# Antibody Fv substitutions against an SRPBCC family protein from Fluviicola

Target sequence: MLLKTDSSPVNAPAQKVFEFLSDAANIEQLLPKDKISDFQSDEKGCSFKAQGGIVIPLIYSMKEPNTKIVMESGEKAPFSYTLSIILKETGSTCEGHLEFEAQINMFMKMMVEKPLTNLFGVMTKNLQKQFE

Starting Fv, numbered sequentially along each chain: VH: EVQLLESGGGLVQPGGSLRLSCAASGFPFNLFRMSWVRQAPGKGLEWVSAIDNRNGSTYYADSVKGRFTISRDNSKNTLYLQMNSLRAEDTAVYYCARHIFLFGTAFDLWGRGTLVTVSS VL: QSVLTQPPSVSAAPGQKVTISCSGSSSNGDGYLVSWYQQLPGTAPKLLIYDNDERPSGIPDRFSGSKSGTSATLGITGLQTGDEADYYCGTSDIKTDKSVFGGGTKLTVL

This is the structural model for those sequences.
């Protein structure tokens, strides 16, 4: 399964947004507070608890300066996935979008597609708000 | 196809014990938080207890804490409620309920319920 | 802590619109998410609305939800005699993982 968000403008240079996203503690500011709990972070990444007790880890696996951050599932995740944050410089500001890829069957795809699409929309909006 | 089926209800004396079971089918049970919700005759819904999918963290309403124990067996797709020190006010239909997957605070699948009557 | 308050009853004629209120005092202030359930006589509850205003698949759009501050509302348009049931609001506290229901509202279709 592959989900991509629309590109959204972020009122900051790509370098500043990249530095913000490269600190896992800052990912908490993007998450919907009314739908998650138990956020934890360290230098390797972060995790949080979704409703239903499901732990969602995001572990940094690749950082291309100012353009791309890739985070992966770990052993504790319910299924294997990657979440990529992609930045494109547009002058003195940038655009960002999210790409999510998971190795899941059709049943799981039907269950997660809408909740994950909504989550990524919230994360994109909160990223924009961070740099207003 | 996708369903929850409760069993184990019945008549029990005050101070007695009873164990409820809920058989799940048609969905990946081990991925969902599950709850018990009860309804006394002629009364509203009361949430009783919840259990997380993997680590088995448990949560209880104050009215049952210390007397009831929620558990699950993911290999059997079964949810349990052990009820001890039963009281007359525990008389209710007990529903097995599935929490919505990942995000949300709702119960999107319910069983038909099993009746527990606590009477001398 | 969390208490959801509903009117005990509401009534309206077939074809009319009715609203059912749910007022909260959640420890999370006005940030909690509300769900709504229909319980037809002799049956288990059925989810109508989640996350304040989302409809599950199979729920007709004449059922709607909204939330403003600590007050949530279920709206039902085009009332049918088959809508006569008890309606409950519910929420979960994301920090304590405890759930609560309102006291229920009996809808009579006259």
């Amino acid at each position: 399964m592959l989900l991509k968000t629309d590109s959204s403008p972020v009122n900051a240079p790509a370098q500043k947004v990249f530095e913000f996203l490269s600190d896992a503690a800052n990912i908490e500011q993007l998450l919907p507070k009314d739908k998650i709990s138990d956020f934890q972070s360290d230098e390797k990444g972060c995790s949080f608890k979704a409703q239903g007790g499901i732990v969602i880890p995001l572990i940094y696996s690749m950082k291309e300066p100012n353009t791309k951050i890739v985070m992966e599932s770990g052993e504790k995740a319910p299924f294997s996935y990657t979440l990529s944050i992609i930045l494109k410089e547009t002058g003195s500001t940038c655009e960002g979008h999210l790409e999510f890829e998971a190795q899941i069957n059709m049943f799981m795809k039907m269950m997660v597609e809408k909740p994950l699409t909504n989550l990524f929309g919230v994360m994109t909006k909160n990223l924009q708000k961070q740099f207003e | 196809e996708v369903q929850l089926l409760e069993s184990g209800g019945g008549l029990v004396q005050p101070g007695g014990s009873l164990r409820l079971s809920c058989a799940a089918s048609g969905f990946p049970f081990n991925l969902f938080r599950m709850s018990w919700v009860r309804q006394a005759p002629g009364k509203g819904l009361e949430w009783v207890s919840a259990i997380d999918n993997r680590n088995g963290s448990t949560y209880y309403a104050d009215s049952v804490k210390g007397r009831f124990t929620i558990s699950r067996d993911n290999s059997k797709n079964t949810l349990y409620l052990q009820m001890n020190s039963l009281r007359a006010e525990d008389t209710a239909v007990y529903y097995c309920a599935r929490h919505i997957f990942l995000f949300g605070t709702a119960f999107d699948l319910w069983g038909r319920g099993t009746l527990v009557t606590v009477s001398s | 802590q969390s208490v959801l308050t509903q009117p005990p009853s509401v009534s309206a004629a077939p074809g009319q619109k009715v609203t059912i209120s749910c007022s909260g005092s959640s420890s999370n202030g006005d940030g909690y998410l509300v769900s709504w359930y229909q319980q037809l006589p002799g049956t288990a509850p059925k989810l109508l609305i989640y996350d304040n205003d989302e409809r599950p698949s199979g729920i007709p759009d004449r059922f709607s939800g909204s939330k403003s501050g600590t007050s949530a509302t279920l709206g039902i348009t085009g009332l049918q005699t088959g809508d006569e049931a008890d309606y409950y609001c519910g929420t979960s506290d994301i920090k304590t993982d405890k759930s609560v229901f309102g006291g229920g509202t009996k809808l009579t279709v006259l």

Structures and binding effects alike come from a model's prediction and scoring of the interface, and none is measured.

## 1. VH F103L

In the starting design, the first lead, VH F103 of CDR-H3 rests against target K35, I36, A50 and L119. The leucine mutant is a far poorer predicted binder and has no reliable pose. Leucine is also hydrophobic, so the site may need the reach or flat face of the ring.

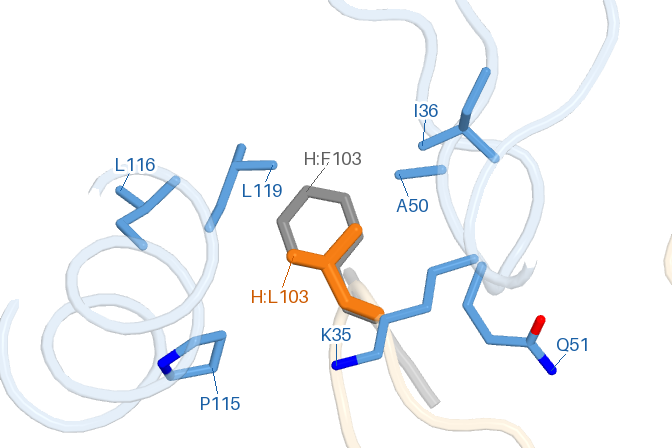
VH F103L with target K35, I36, A50, Q51, P115, L116 and L119; close-ups show the old side chain gray, the new one orange and target residues blue. Only one of the repeated predictions is pictured each time, with dashes for its possible hydrogen bonds; a bond that most other predictions lack is treated as absent in the text.

## 2. VH L102Q

VH L102 touches target I54 and L116 and forms a main-chain hydrogen bond with target Q51. With glutamine, the mutant is far inferior by the score and cannot be placed with confidence. The backbone bond remains chemically possible, so the likelier problem is a polar amide among hydrophobic neighbours.

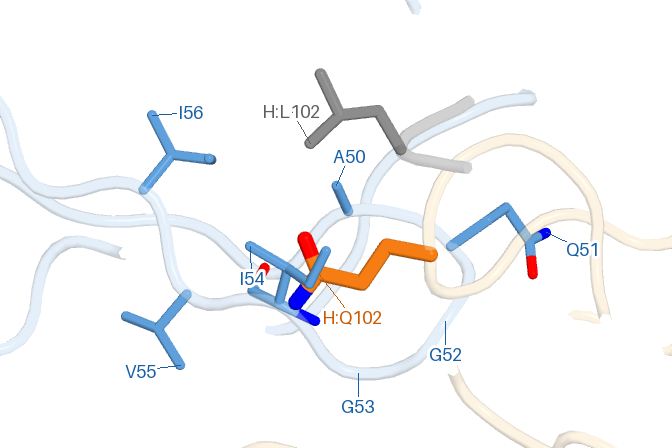
VH L102Q, overlaid on the earlier design's pose, with target A50, Q51, G52, G53, I54, V55 and I56.

## 3. VH G104R

VH G104 only grazes target Q51. Arginine here gives a much poorer predicted binder with an uncertain pose. A long, charged side chain may lack room, or the loop may need a conformation that glycine adopts more easily.

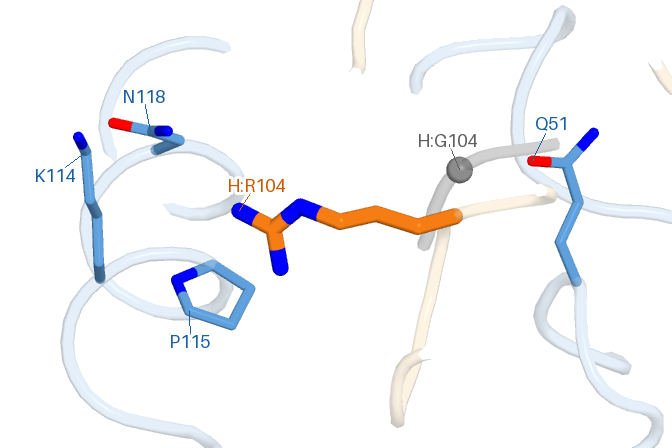
VH G104R with target Q51, K114, P115 and N118.

## 4. VH N53P

VH N53, in CDR-H2, makes marginal contact with target G52, G53 and I54. The proline mutant is a better predicted binder and becomes the current lead. Its ring sits against target G53 and I54, and two hydrogen bonds to the target backbone appear, from VH R33 to Q51 and from the VH L102 main chain to G52. Proline probably offers a compact nonpolar surface while steadying its own loop.

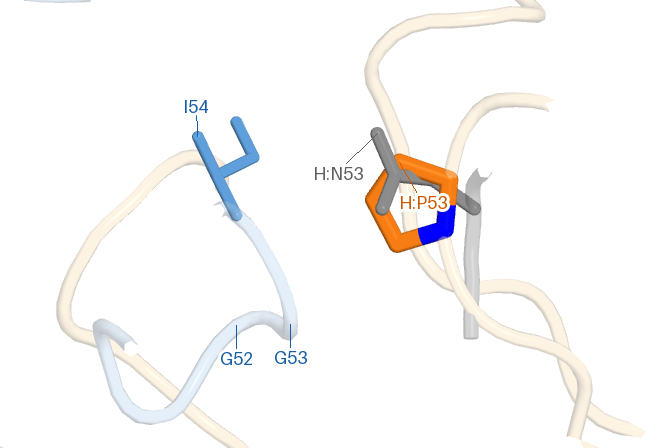
VH N53P with target G52, G53 and I54.

## 5. VH R33M

VH R33, in CDR-H1, lies against target G52 and hydrogen-bonds to the target Q51 backbone, but is also near the like charge of target K49. By the score, methionine is far inferior, and no dependable pose emerges. Arginine's hydrogen bond, which a methionine side chain cannot donate, may outweigh any repulsion.

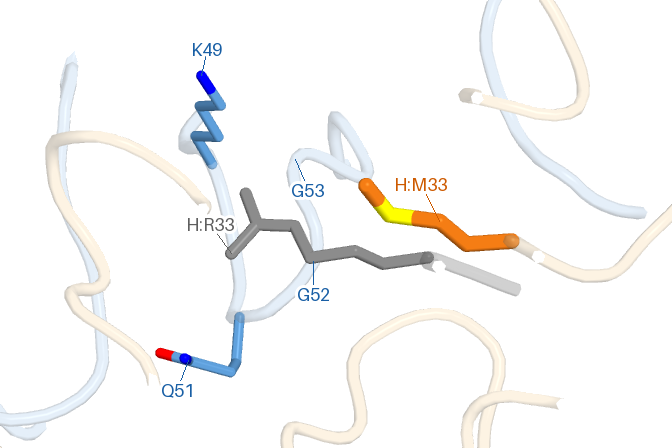
VH R33M with target K49, Q51, G52 and G53.

## 6. VH F103L

This substitution recurs in the lead carrying VH P53, where VH F103 contacts target K35, F48, A50, I56 and L119. The result is again a far poorer predicted binder without a settled pose. The gains around CDR-H2 apparently cannot compensate for losing the ring.

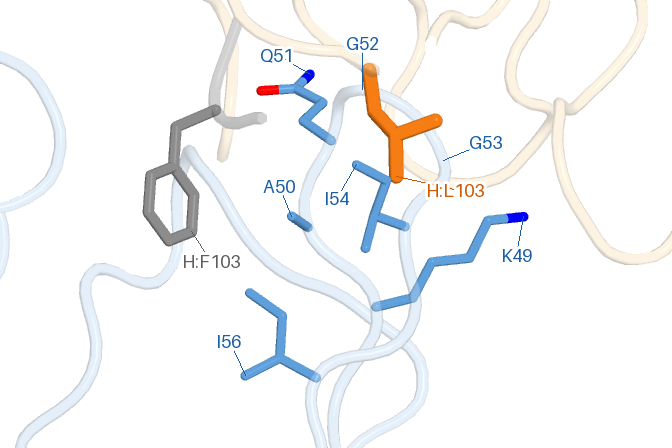
VH F103L, overlaid on the earlier design's pose, with target K49, A50, Q51, G52, G53, I54 and I56.

## 7. VH R54I and VL D30E/L33E/I94V

VH R54 hydrogen-bonds to the target K76 backbone, while VL D30 has no stable contact. VL L33 touches target D34 and K35, and VL I94 touches target D34, I36 and Q51.

The mutant is superior by the score, and all four substitutions pass into the current lead. VL E33 forms a salt bridge with target K35, VL V94 only brushes the target, and neither VH I54 nor VL E30 holds a contact. VH D52 now meets target G53, while VH F103 leaves target F48 and I56. The new charge pair could help, but no single substitution can be credited.

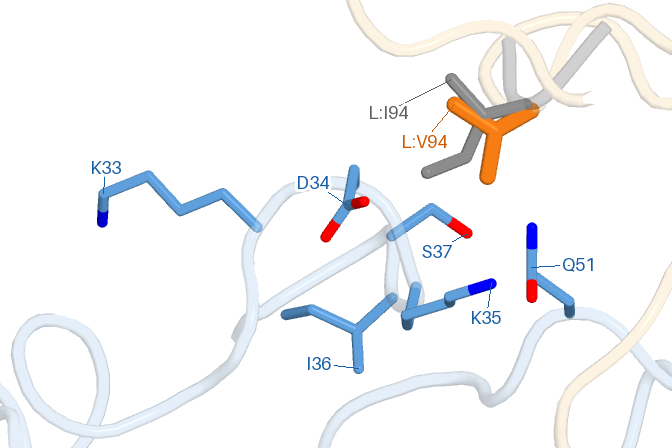
VL I94V with target K33, D34, K35, I36, S37 and Q51.

## 8. VH F103V

In the current lead, VH F103 lies against target A50 and L119. Valine makes a poorer predicted binder. It touches target P115 instead, and neighbouring VH L102 gains target L116 but loses target A50 and its backbone bond with target G52. The ring seems to help position CDR-H3, although the contacts do not explain why valine costs less than leucine did.

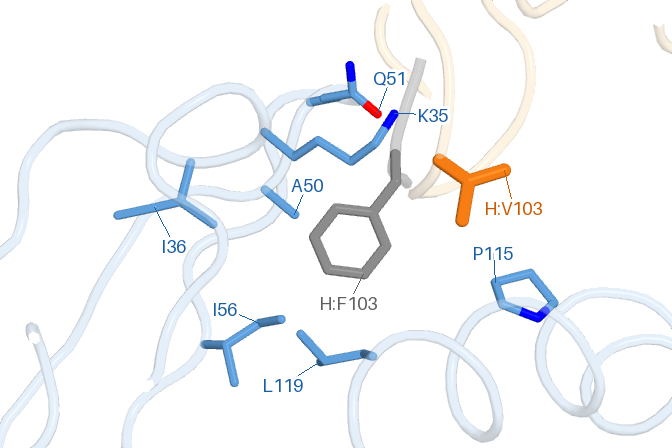
VH F103V with target K35, I36, A50, Q51, I56, P115 and L119.

## 9. VH F101G/L102F and VL E30D/E33D

VH F101 covers target I54, M108, M111 and V112. VH L102 touches target A50 and I54 and pairs with the backbone of target Q51 and G52. VL E30 has no lasting contact, and VL E33 bridges to target K35.

Together, the substitutions are inferior by the score. VH G101 scarcely reaches target M111, while VH F102 takes up target I54, P78, F79, M111 and V112. VL D33 keeps the salt bridge and VL D30 stays free. The hydrogen bonds from VH R33, L102 and G104 to target Q51 disappear, suggesting that the relocated ring recovers hydrophobic contact without preserving the polar fit.

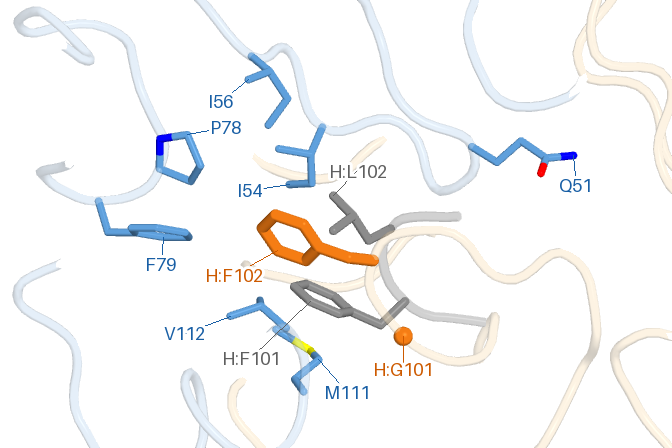
VH F101G/L102F with target Q51, I54, I56, P78, F79, M111 and V112.

## 10. VH R33S/F103L/G104N and VL G31D

VH R33 and the VH G104 backbone both hydrogen-bond to target Q51, VH F103 contacts target A50 and L119, and VL G31 skims target D34. This combination is a much poorer predicted binder, with no trustworthy pose. VH F103L was damaging enough alone to account for that, so the effects of the other three remain unresolved.

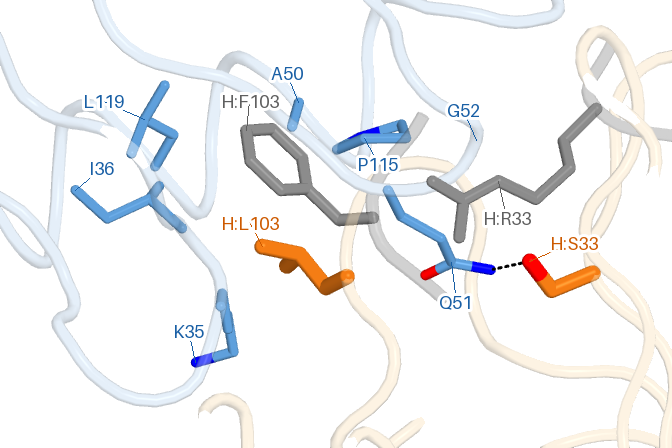
VH R33S/F103L with target K35, I36, A50, Q51, G52, P115 and L119.

## 11. VH P53L

VH P53 is seated on target G53 and I54. Replacing it with leucine is far inferior by the score. Leucine retains only target I54, and both hydrogen bonds that arrived with proline vanish, as does a salt bridge between VL D97 and target K49. Proline's shape or rigidity therefore seems to matter more than hydrophobicity alone.

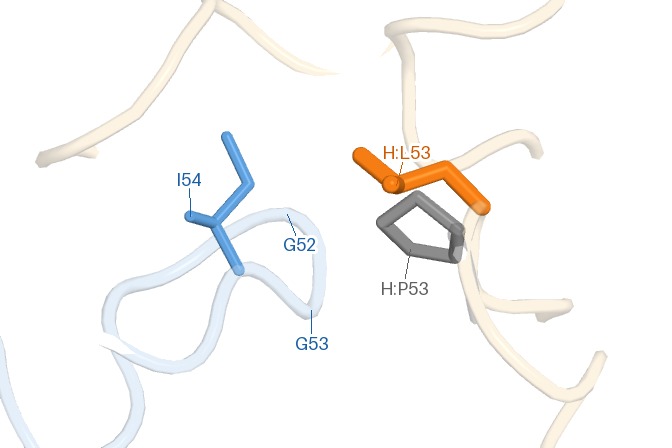
VH P53L with target G52, G53 and I54.

## 12. VL E33L

VL E33, in CDR-L1, forms a salt bridge with target K35. The reversion to leucine is a comparable predicted binder, and the lead keeps glutamate. Leucine lies against target D34 and K35, VH F103 regains target F48 and I56, and VH G104 loses its bond to target Q51. Nonpolar contact appears to serve about as well as charge pairing, so this salt bridge alone is unlikely to explain mutant 7.

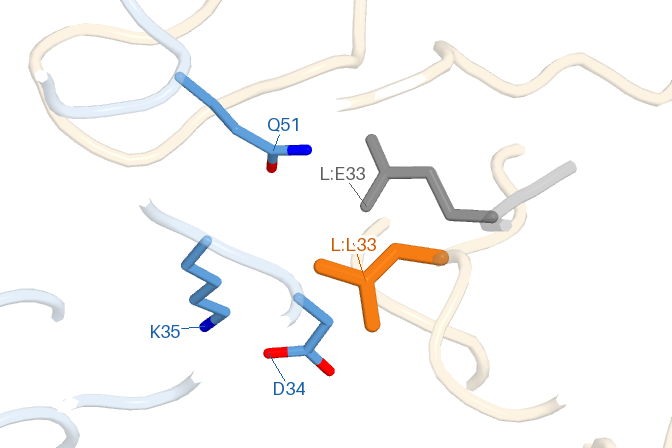
VL E33L with target D34, K35 and Q51.

## 13. VH P53D/F101W/F103I/G104K

VH P53 contacts target G53 and I54, and VH F101 contacts target I54, M108, M111 and V112. VH F103 meets target A50 and L119, and the VH G104 backbone bonds to target Q51. The mutant proves far inferior by the score, and its pose is unresolved. Positions 53, 103 and 104 have each been sensitive to single substitutions, so little can be inferred about tryptophan at VH 101.

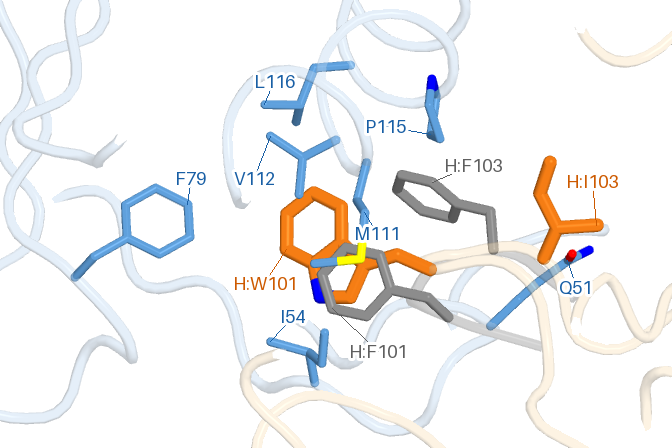
VH F101W/F103I with target Q51, I54, F79, M111, V112, P115 and L116.

## 14. VH L31F

VH L31, in CDR-H1, touches target P78 and M108. Phenylalanine yields a better predicted binder, which becomes the current lead. The ring keeps both contacts and adds target I54 and F79. It probably fills more of the hydrophobic patch where a target strand, loop and helix meet.

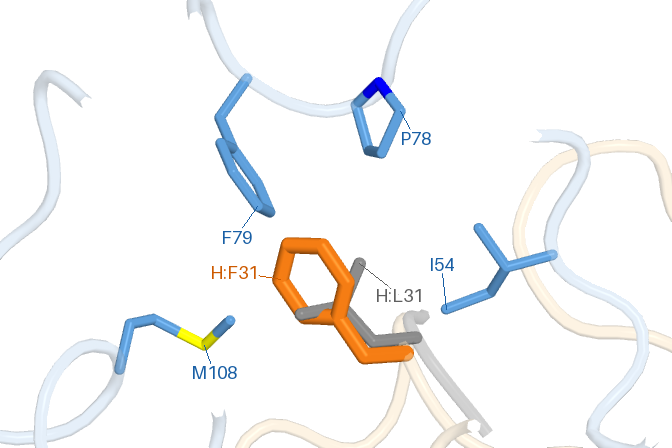
VH L31F with target I54, P78, F79 and M108.

## 15. VH N55Y

VH N55, in CDR-H2, has only a glancing contact with target V55. The tyrosine mutant is about level by the score and is not carried forward. Tyrosine hydrogen-bonds to the target K76 backbone, but such a bond may add little if it merely replaces one to water.

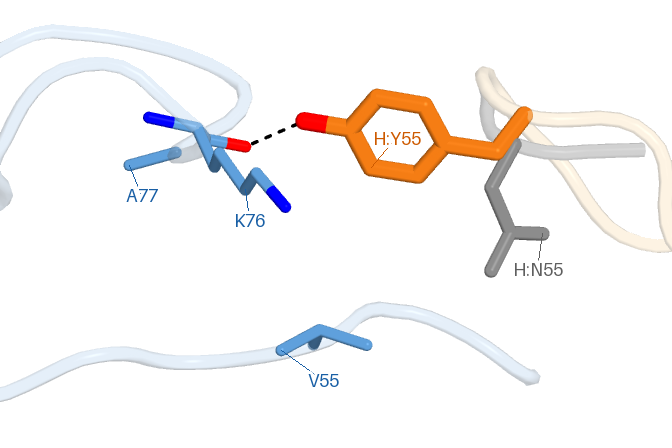
VH N55Y with target V55, K76 and A77.

## 16. VH F31E

VH F31 nestles among target I54, P78, F79 and M108. With glutamate in its place, the Fv is a far poorer predicted binder. The new side chain only skims target I54, P78 and M108. Although VH F101 and L102 gain contacts, VH P28, D52 and I54 each lose one. A carboxylate probably suits this nonpolar patch badly, consistent with the ranking of phenylalanine over leucine over glutamate.

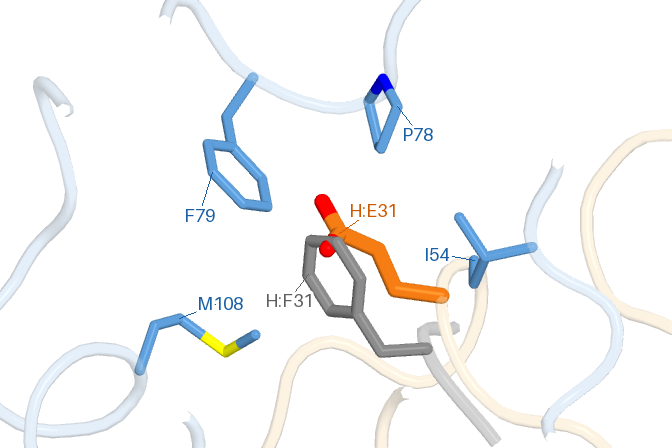
VH F31E with target I54, P78, F79 and M108.

## 17. VH P53Y

Tyrosine replaces the VH proline that rests on target G53 and I54. By the score, the mutant is far inferior. VH Y53 holds no stable contact, VH I54 shifts from target P78 to target I54, and the bond from VH R33 to target Q51 is lost, as it was with leucine. A bulky side chain seems unable to reproduce proline's close fit.

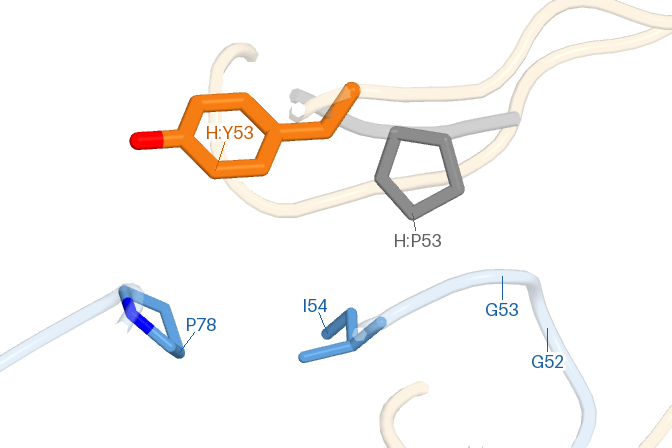
VH P53Y with target G52, G53, I54 and P78.

## Final design and target preferences

The best design is mutant 14, carrying VH L31F/N53P/R54I and VL D30E/L33E/I94V. It is a far better predicted binder than the starting Fv, and its interface is modelled with confidence.

Final sequence: VH: EVQLLESGGGLVQPGGSLRLSCAASGFPFNFFRMSWVRQAPGKGLEWVSAIDPINGSTYYADSVKGRFTISRDNSKNTLYLQMNSLRAEDTAVYYCARHIFLFGTAFDLWGRGTLVTVSS VL: QSVLTQPPSVSAAPGQKVTISCSGSSSNGEGYEVSWYQQLPGTAPKLLIYDNDERPSGIPDRFSGSKSGTSATLGITGLQTGDEADYYCGTSDVKTDKSVFGGGTKLTVL

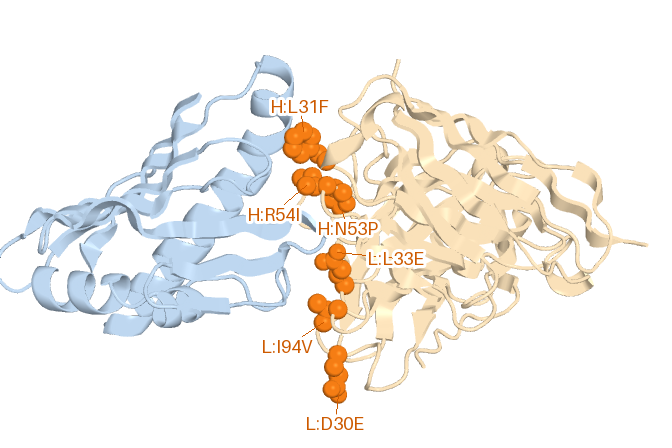
The final complex, with the target pale blue, the binder pale orange and side chains that differ from the start as orange spheres.

The predictions favor hydrophobic coverage on either side of the target's Q51–G53 turn. Phenylalanine is preferred at VH 31, against target I54, P78, F79 and M108, and at VH 103, against target K35, A50 and L119. VH L102 supplies nonpolar contact with target A50 and I54. VH P28, F32 and F101 cover the target helix around M111, although none is tested alone.

At the turn itself, the predictions favor close fit and hydrogen bonding: proline at VH 53, arginine at VH 33, glycine at VH 104 and main-chain pairing through VH L102. Acidic residues flank this core, with VH D52 and VL D97 meeting target K49, and VL E33 and D51 meeting target K35. Leucine does about as well at VL 33, and VH 55 accepts tyrosine without clear gain.

The predictions argue against charge at VH 31, a polar side chain at VH 102, aliphatic replacements for VH F103, bulk at VH 53 or 104, and removing VH R33 merely because a target lysine is nearby.